User: What is this design, and how does it sit on its target? It is a nanobody against a bacterial RNA polymerase sigma factor.

Target sequence: MSQINDIALVAQVVAFKNTRAFDTLVKKYQSPIRRFFLHQTLGDTELSDDLAQETFIKAYTNLASFKNLSSFSTWLYRIAYNIFYDYIRSKKETSGLETWEIDAVYQTEQRQVGEHMDIYRGLSQLKEVERTCITLFFMEDLPIEKIAVITGMPAGTIKSHLSRGKTKLTTFLKQNGYDGKR

Starting nanobody: QVQLQESGGGLVQAGGSLKLSCTASGLNPFPSDLGWFRQIARKKREFVASISWDGETINYLDSVKGRFIISRDDAKNTLYLQMNSLKPEDTAVYYCAAKTHRWKGGETRYRFYWGQGTQVTVSS

Folding the sequences together gives this model.
Amino acid sequence: MSQINDIALVAQVVAFKNTRAFDTLVKKYQSPIRRFFLHQTLGDTELSDDLAQETFIKAYTNLASFKNLSSFSTWLYRIAYNIFYDYIRSKKETSGLETWEIDAVYQTEQRQVGEHMDIYRGLSQLKEVERTCITLFFMEDLPIEKIAVITGMPAGTIKSHLSRGKTKLTTFLKQNGYDGKR
Amino acid sequence: QVQLQESGGGLVQAGGSLKLSCTASGLNPFPSDLGWFRQIARKKREFVASISWDGETINYLDSVKGRFIISRDDAKNTLYLQMNSLKPEDTAVYYCAAKTHRWKGGETRYRFYWGQGTQVTVSS
Repeated sequence: MSQINDIALVAQVVAFKNTRAFDTLVKKYQSPIRRFFLHQTLGDTELSDDLAQETFIKAYTNLASFKNLSSFSTWLYRIAYNIFYDYIRSKKETSGLETWEIDAVYQTEQRQVGEHMDIYRGLSQLKEVERTCITLFFMEDLPIEKIAVITGMPAGTIKSHLSRGKTKLTTFLKQNGYDGKR
Repeated sequence: QVQLQESGGGLVQAGGSLKLSCTASGLNPFPSDLGWFRQIARKKREFVASISWDGETINYLDSVKGRFIISRDDAKNTLYLQMNSLKPEDTAVYYCAAKTHRWKGGETRYRFYWGQGTQVTVSS
């Protein structure tokens, strides 16, 4: 039912410029997409909202190119994944000394790590690609074949990242007193 | 409310060592680049060292290279500066800084947070 509803809503947006149909898609997917980014950004709510907003803007502007080769949700996660890794690439390119604005003093805005969860401390031990795979597989309950479509990685590579990520999380939890509890 | 708090400053003789720490509260600053700056009396705040969010890019002011070591422990939300072979010209207030990221229109934008500073005094 929901895949058929997604296809119908996409058709309404593409054929009739029905923005209410797109708002329905946003309402359906905003929570899982925001949650995906919260796990990737380790609870940075403002950055996660930025990335989620960009995801839906890009989904809207490229909706006519959605070919139904995958479910809409898989297509949307692929956009989210690509935007996150565009951000990572841009961040690595701008880590140089010249990006420090020592003459600019910005006020500290109210920003809170959402739930102050130990999960973000554990996730911080993982490489970005390991965190992505762990999030999609264990937290979003996606099967490896959908993760392969989303990320463009072979299944063996995804399994390797899951194995390494799980080992790092287990080691972190042991070293920090979480043995057998979480 | 984000607060960066430095500790480990003090008085030390030339040639000595100190280790500064900076802890964050009210924010998990990942993914953040972290850095140390210092302000020598009557001068502008100057860069000392930085470490990227993934730990792979480290930069030092030329005059401290080989003597100072920056490191980070993200599990403890703590940034360190090990200062060896201290000289009187290293006397300054040392500030911890975080550079956090926003994403707007396909581009990274920055927000900066600063600590209150810790005094390091190196006597001759």

Reply: Everything said here about structure and binding comes from computation, not measurement. Numbering runs sequentially along each chain, with no antibody scheme.

The nanobody's CDR3 makes most of the contacts. Its Arg102 pairs with the target's Glu46 and Asp50, and its Trp103 lies against target helices at Leu51, Glu54, Asp86, Tyr87 and Ser90. CDR3 and framework residues surround the target's Trp100 and Ile102, while CDR1 reaches the target's Leu42.

User: In the first trial, the binder's Asp54 in CDR2 only grazes the target's Lys92. With D54R, should we expect the binder to improve?

Reply: Yes, improvement is expected, and this becomes the current lead. Arg54 hydrogen-bonds to the backbone of the target's Leu126, despite the like charge of Arg131 nearby. The binder's Trp53 shifts from the target's Ile88, Lys91 and Lys92 to Leu42, so the benefit may come from both longer reach and a resettled loop.

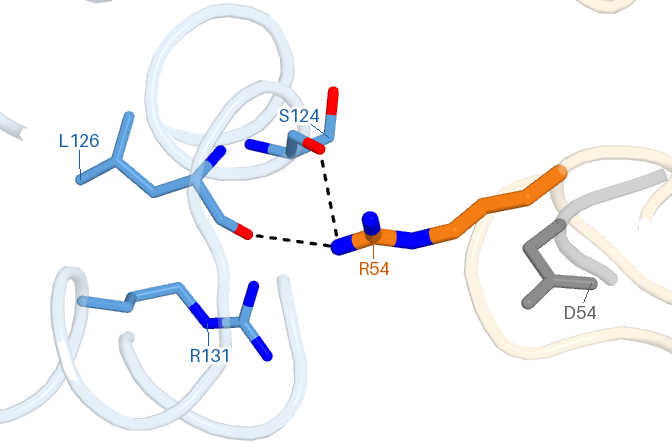
D54R near the target's Ser124, Leu126 and Arg131, with the old binder laid onto the new pose, the old side chain gray, the new one orange and target residues blue. In every panel, a dashed line is a polar contact in that particular model; a bond that most other predictions lack is treated as absent in the text.

User: In CDR1, Phe30 now rests on the target's Leu42, His116, Arg121 and Ser124, and Pro31 on its Asp44. Would F30Y/P31T be a gain or a loss?

Reply: A predicted gain, so both mutations carry forward. Tyr30 keeps Leu42 and Ser124, while Thr31 touches Thr41 and hydrogen-bonds to Asp44. A hydroxyl plausibly suits that carboxylate better than proline does, though neither mutation can be credited alone.

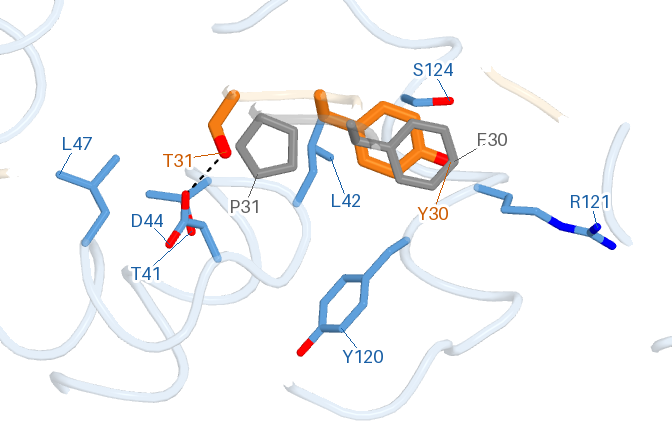
F30Y/P31T among the target's Thr41, Leu42, Asp44 and Ser124.

User: Tyr110 in CDR3 hydrogen-bonds to the target's Thr94 and leans on its Thr99. Is Y110W an improvement over the current lead?

Reply: No, it is predicted to be a step backward. Trp110 touches both threonines without the hydrogen bond. The lost bond or the bulkier ring could be responsible.

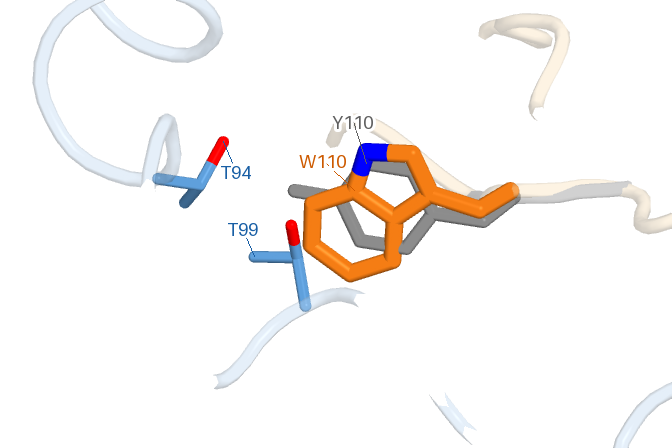
Y110W beside the target's Thr94 and Thr99.

User: The binder's Leu34 and Gly35 just brush the target's Trp100. Would you expect L34Y/G35F to destabilise the complex?

Reply: Yes, it is likely to be greatly destabilised. Tyr34 finds no lasting partner, and Phe35 hardly reaches the target's Gly96. The binder's Phe37 and Arg45 lose the target's Ile102, and its Ser50 loses Trp100. The added bulk probably distorts the surface that receives this target loop.

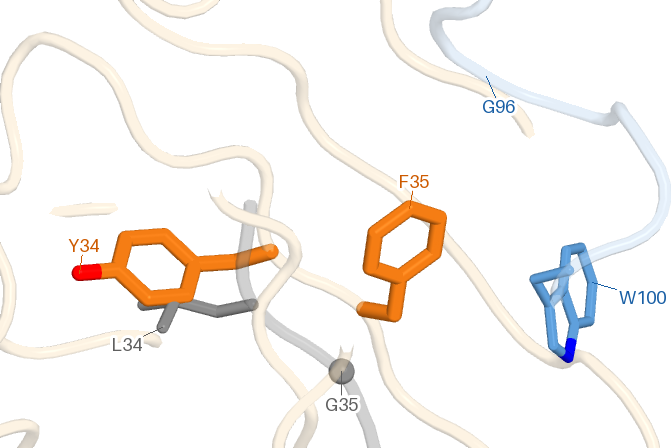
L34Y/G35F near the target's Gly96 and Trp100.

User: Asn28 in CDR1 hydrogen-bonds to the backbone of the target's Leu42 and touches Asp44. Would N28F tighten or loosen the grip?

Reply: Loosen it sharply, according to the prediction. Phe28 spreads over the target's Leu42, Gly43, Asp44, Gly114 and His116, but its ring cannot make that hydrogen bond. Wider contact seems a poor substitute for a well-placed amide.

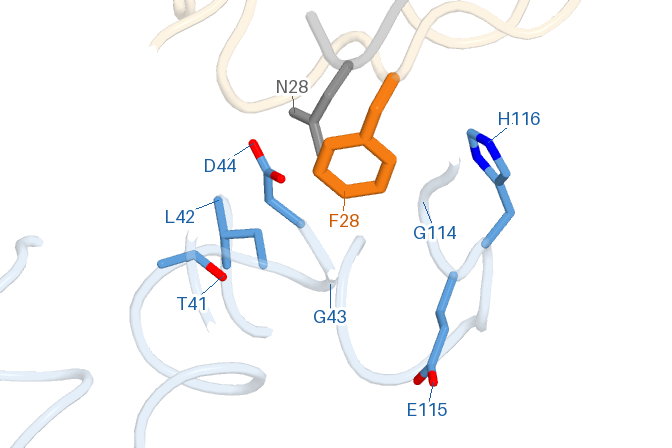
N28F near the target's Leu42, Gly43, Asp44, Gly114 and His116.

User: In CDR3, His101 lies on the target's Tyr87 and Lys91, and Phe112 on its Thr99, Trp100, Glu101 and Ala104. Should we expect H101P/F112H to improve the binder?

Reply: Yes, the prediction improves, and this is the new lead. Pro101 keeps only Tyr87. His112 stays against Trp100 and Glu101 and hydrogen-bonds to the backbone of Thr99 and Glu101. Its polar ring may suit that exposed backbone while proline steadies CDR3, but their shares cannot be separated.

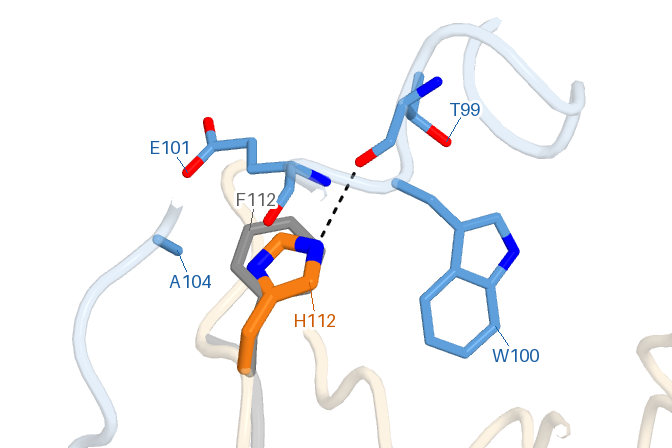
F112H against the target's Thr99, Trp100, Glu101 and Ala104.

User: The binder's Lys99 hydrogen-bonds to the target's Thr99 and lies along Trp100, while its Gly106 scarcely meets the target's Glu54. Is K99F/G106Y a gain or a loss?

Reply: A large predicted loss. Phe99 contacts Leu97 and Trp100 but drops the hydrogen bond, and Tyr106 reaches Glu54 and bonds to Asp86. The binder's Phe37 and Phe47 lose the target's Ile102 and Leu97, respectively, suggesting that one or both new rings disturb the framework's fit.

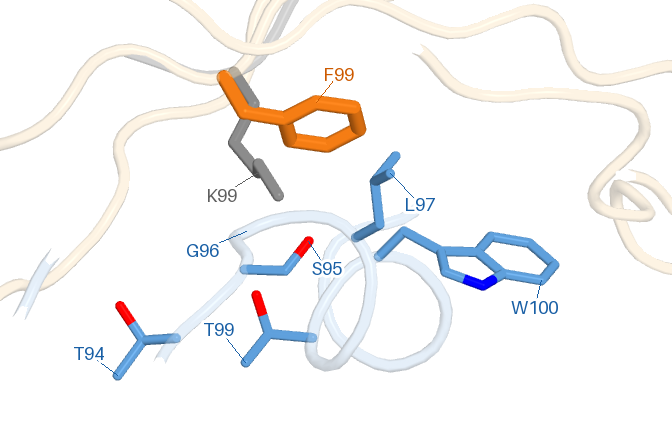
K99F near the target's Leu97, Thr99 and Trp100.

User: The binder's Gly26 skims the target's Arg111 and Val113, and its Thr108 hydrogen-bonds to the target's Ser90 through both side chain and backbone. Does G26S/T108I improve on the current lead?

Reply: No, it is predicted to be on par, so the lead stays. Ser26 has no stable contact. Ile108 exchanges the hydrogen bonds for packing against Tyr87, Ser90, Lys91 and Thr94, perhaps an even trade.

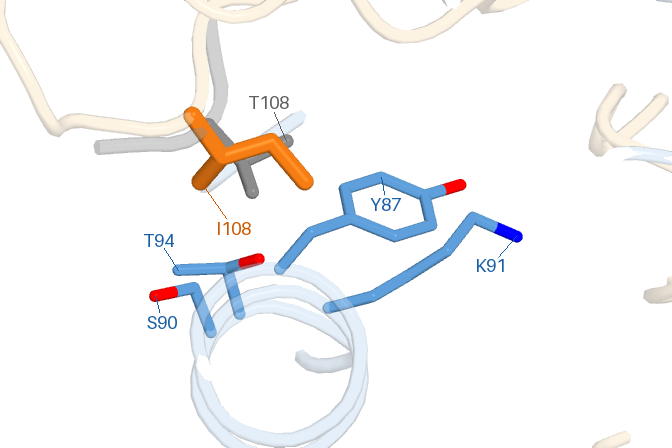
T108I against the target's Tyr87, Ser90, Lys91 and Thr94.

User: The binder's Trp103 covers the target's Leu51, Glu54, Asp86, Tyr87 and Ser90, with a backbone hydrogen bond to Asp50. Would W103Y destabilise the complex?

Reply: No, predicted stability stays about the same. Tyr103 gives up Asp86 and Ser90 but keeps the rest, and the backbone of the binder's Gly105 bonds to Glu54. A smaller aromatic ring apparently suffices, though the lead retains tryptophan.

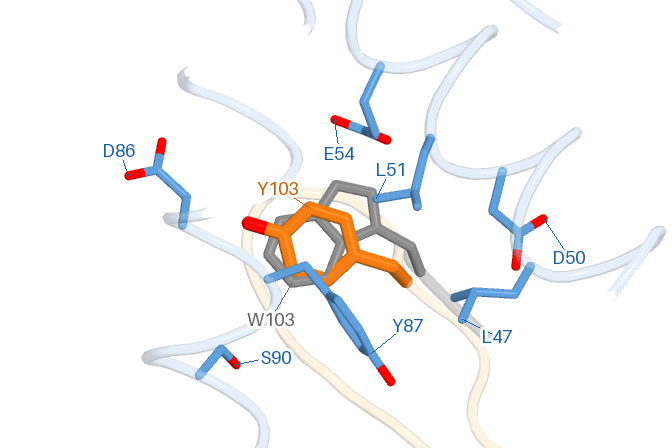
W103Y among the target's Asp50, Leu51, Glu54 and Tyr87.

User: The binder's Pro101 sits on the target's Tyr87. Would P101I tighten or loosen the grip?

Reply: It is expected to loosen it. Ile101 adds contact with the target's Lys91, but the binder's Thr108 loses its backbone bond to Ser90. Proline's hold on the loop's shape may matter more than extra packing.

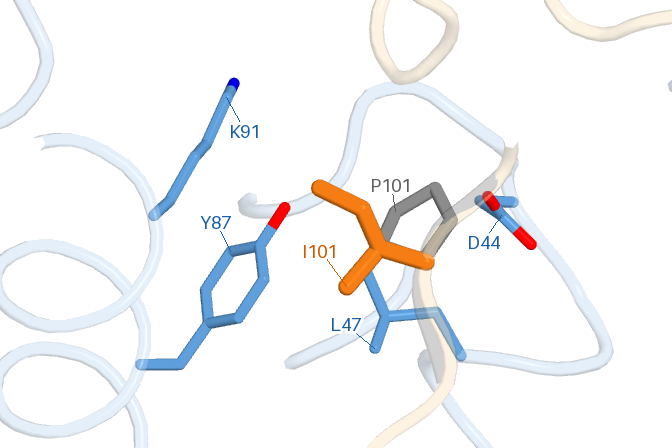
P101I beside the target's Tyr87 and Lys91.

User: The binder's Tyr30 touches the target's Leu42 and Ser124, and its Thr31 hydrogen-bonds to Asp44 and, through its backbone, to Lys91. Should Y30F/T31S improve things?

Reply: No, expect a decline. Phe30 adds the target's Met117, Tyr120 and Arg121, while Ser31 keeps the bond to Asp44 but loses the one to Lys91. That loss may contribute, but the paired mutations leave the cause open.

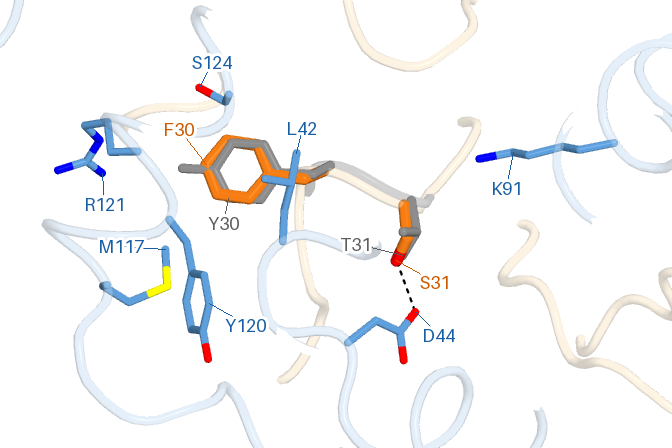
Y30F/T31S near the target's Leu42, Asp44, Lys91, Tyr120 and Ser124.

User: Back at the binder's Asn28, which bonds to the target's Leu42 backbone and touches Asp44, would N28K be a gain or a loss?

Reply: A predicted loss. Lys28 touches Asp44 without forming a salt bridge, and the bond to Leu42 disappears. Both replacements here lose that bond and fare worse, which suggests that it matters.

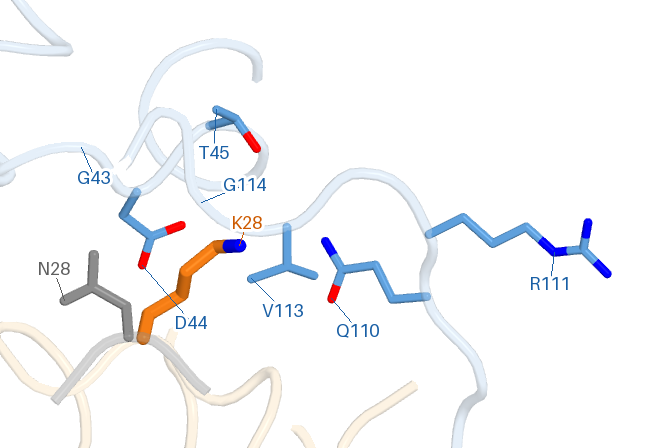
N28K near the target's Gly43 and Asp44.

User: The binder's Thr108 hydrogen-bonds to the target's Ser90, and its Tyr110 bonds to Thr94 while resting on Thr94 and Thr99. Is T108P/Y110F an improvement?

Reply: No, it is computed to be on par and is not kept. Pro108 lies against Ser90 and Thr94, and Phe110 against both threonines, with none of those hydrogen bonds. Since this is tolerated, tryptophan's trouble at 110 may have been mainly its size.

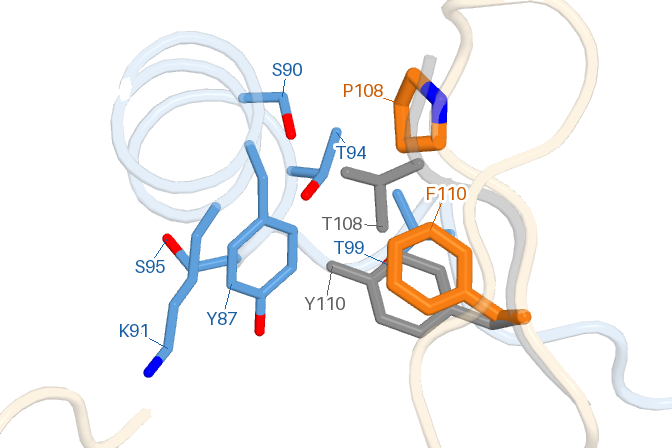
T108P/Y110F beside the target's Ser90, Thr94 and Thr99.

User: The binder's Lys104 has no persistent contact with the target. Would K104R destabilise the complex?

Reply: No, stability likely stays the same, and so does the lead. Arg104 finds no steady partner either, so swapping one positive side chain for another probably changes little.

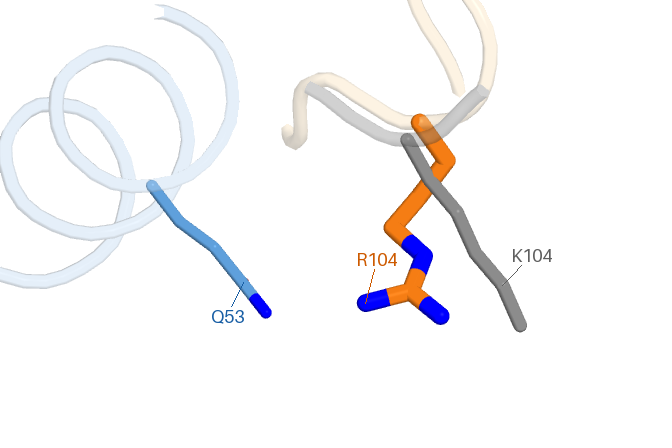
K104R with the target's Gln53.

User: The binder's Arg54 now hydrogen-bonds to the backbone of the target's Ser124, and its Lys99 bonds to Thr99 and lies along Trp100. Would R54S/K99N tighten or loosen the grip?

Reply: The modelled grip loosens. Ser54 loses steady contact, and Asn99 keeps Trp100 without the bond to Thr99. Both shorter side chains seem to fall short of their partners, though either could drive the decline.

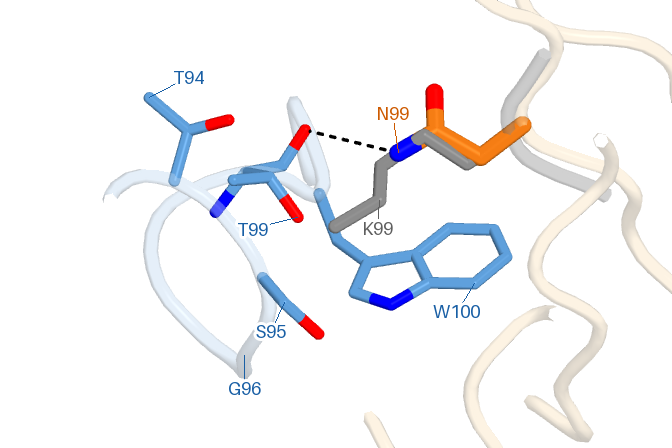
K99N near the target's Thr99 and Trp100.

User: The binder's Thr108 has those side-chain and backbone bonds to the target's Ser90. With T108V, should we expect improvement?

Reply: No, expect no meaningful change. Val108 keeps the backbone bond and nestles against Tyr87, Ser90 and Lys91. Valine has much the same shape as threonine, so the hydroxyl appears dispensable.

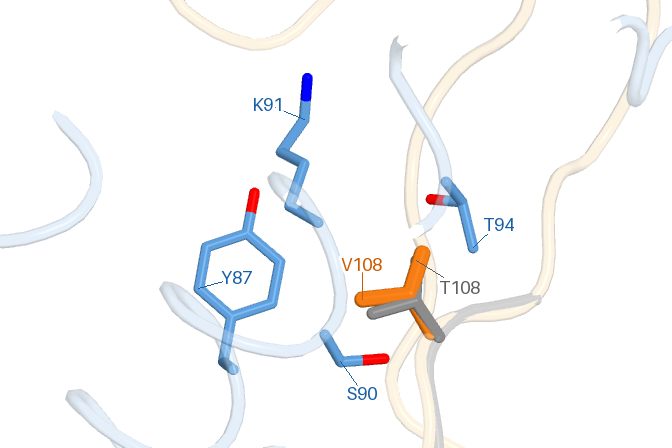
T108V against the target's Tyr87, Ser90 and Lys91.

User: Which design comes out best overall?

Reply: The one carrying D54R/F30Y/P31T/H101P/F112H. It is predicted to bind far better than the starting design, and its interface is modelled with confidence.

Final nanobody: QVQLQESGGGLVQAGGSLKLSCTASGLNPYTSDLGWFRQIARKKREFVASISWRGETINYLDSVKGRFIISRDDAKNTLYLQMNSLKPEDTAVYYCAAKTPRWKGGETRYRHYWGQGTQVTVSS

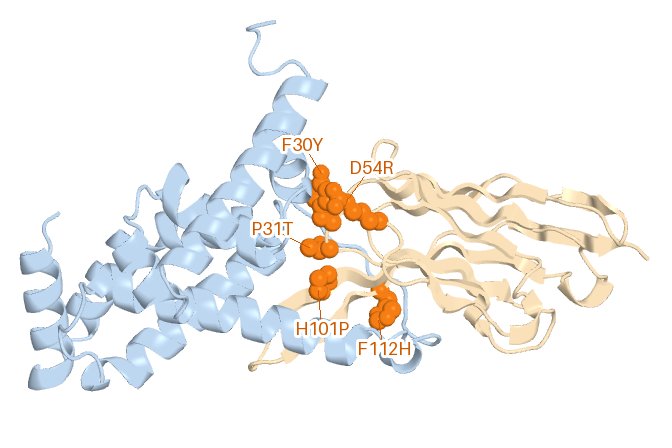
The whole final complex, with the target pale blue, the binder pale orange and side chains that differ from the start as orange spheres.

User: What does this target want from a binder?

Reply: The predictions favor polar side chains that reach the target's backbone: Asn28 to Leu42, Arg54 to the Ser124 region, and His112 to Thr99 and Glu101. They also favor the binder's Tyr30 and Thr31 together by the target's Leu42 and Asp44, a long hydrogen-bond donor such as Lys99 by the target's Thr99, and proline at binder position 101, although several of these preferences rest on paired mutations.

On the target's helices, the best design places Arg102 against Glu46 and Asp50, beside an aromatic at 103 that can be tryptophan or tyrosine. Its Phe37, Arg45, Phe47, Ser50 and Trp114 cradle the target's Leu97, Trp100 and Ile102. Binder position 108 tolerates several nonpolar side chains, and 104 takes lysine or arginine.

The predictions argue against replacing the binder's Asn28, enlarging 110 to tryptophan, shortening 54 and 99 together, or adding aromatic pairs at 34 and 35 or at 99 and 106. Touching more of the target does not by itself improve predicted binding.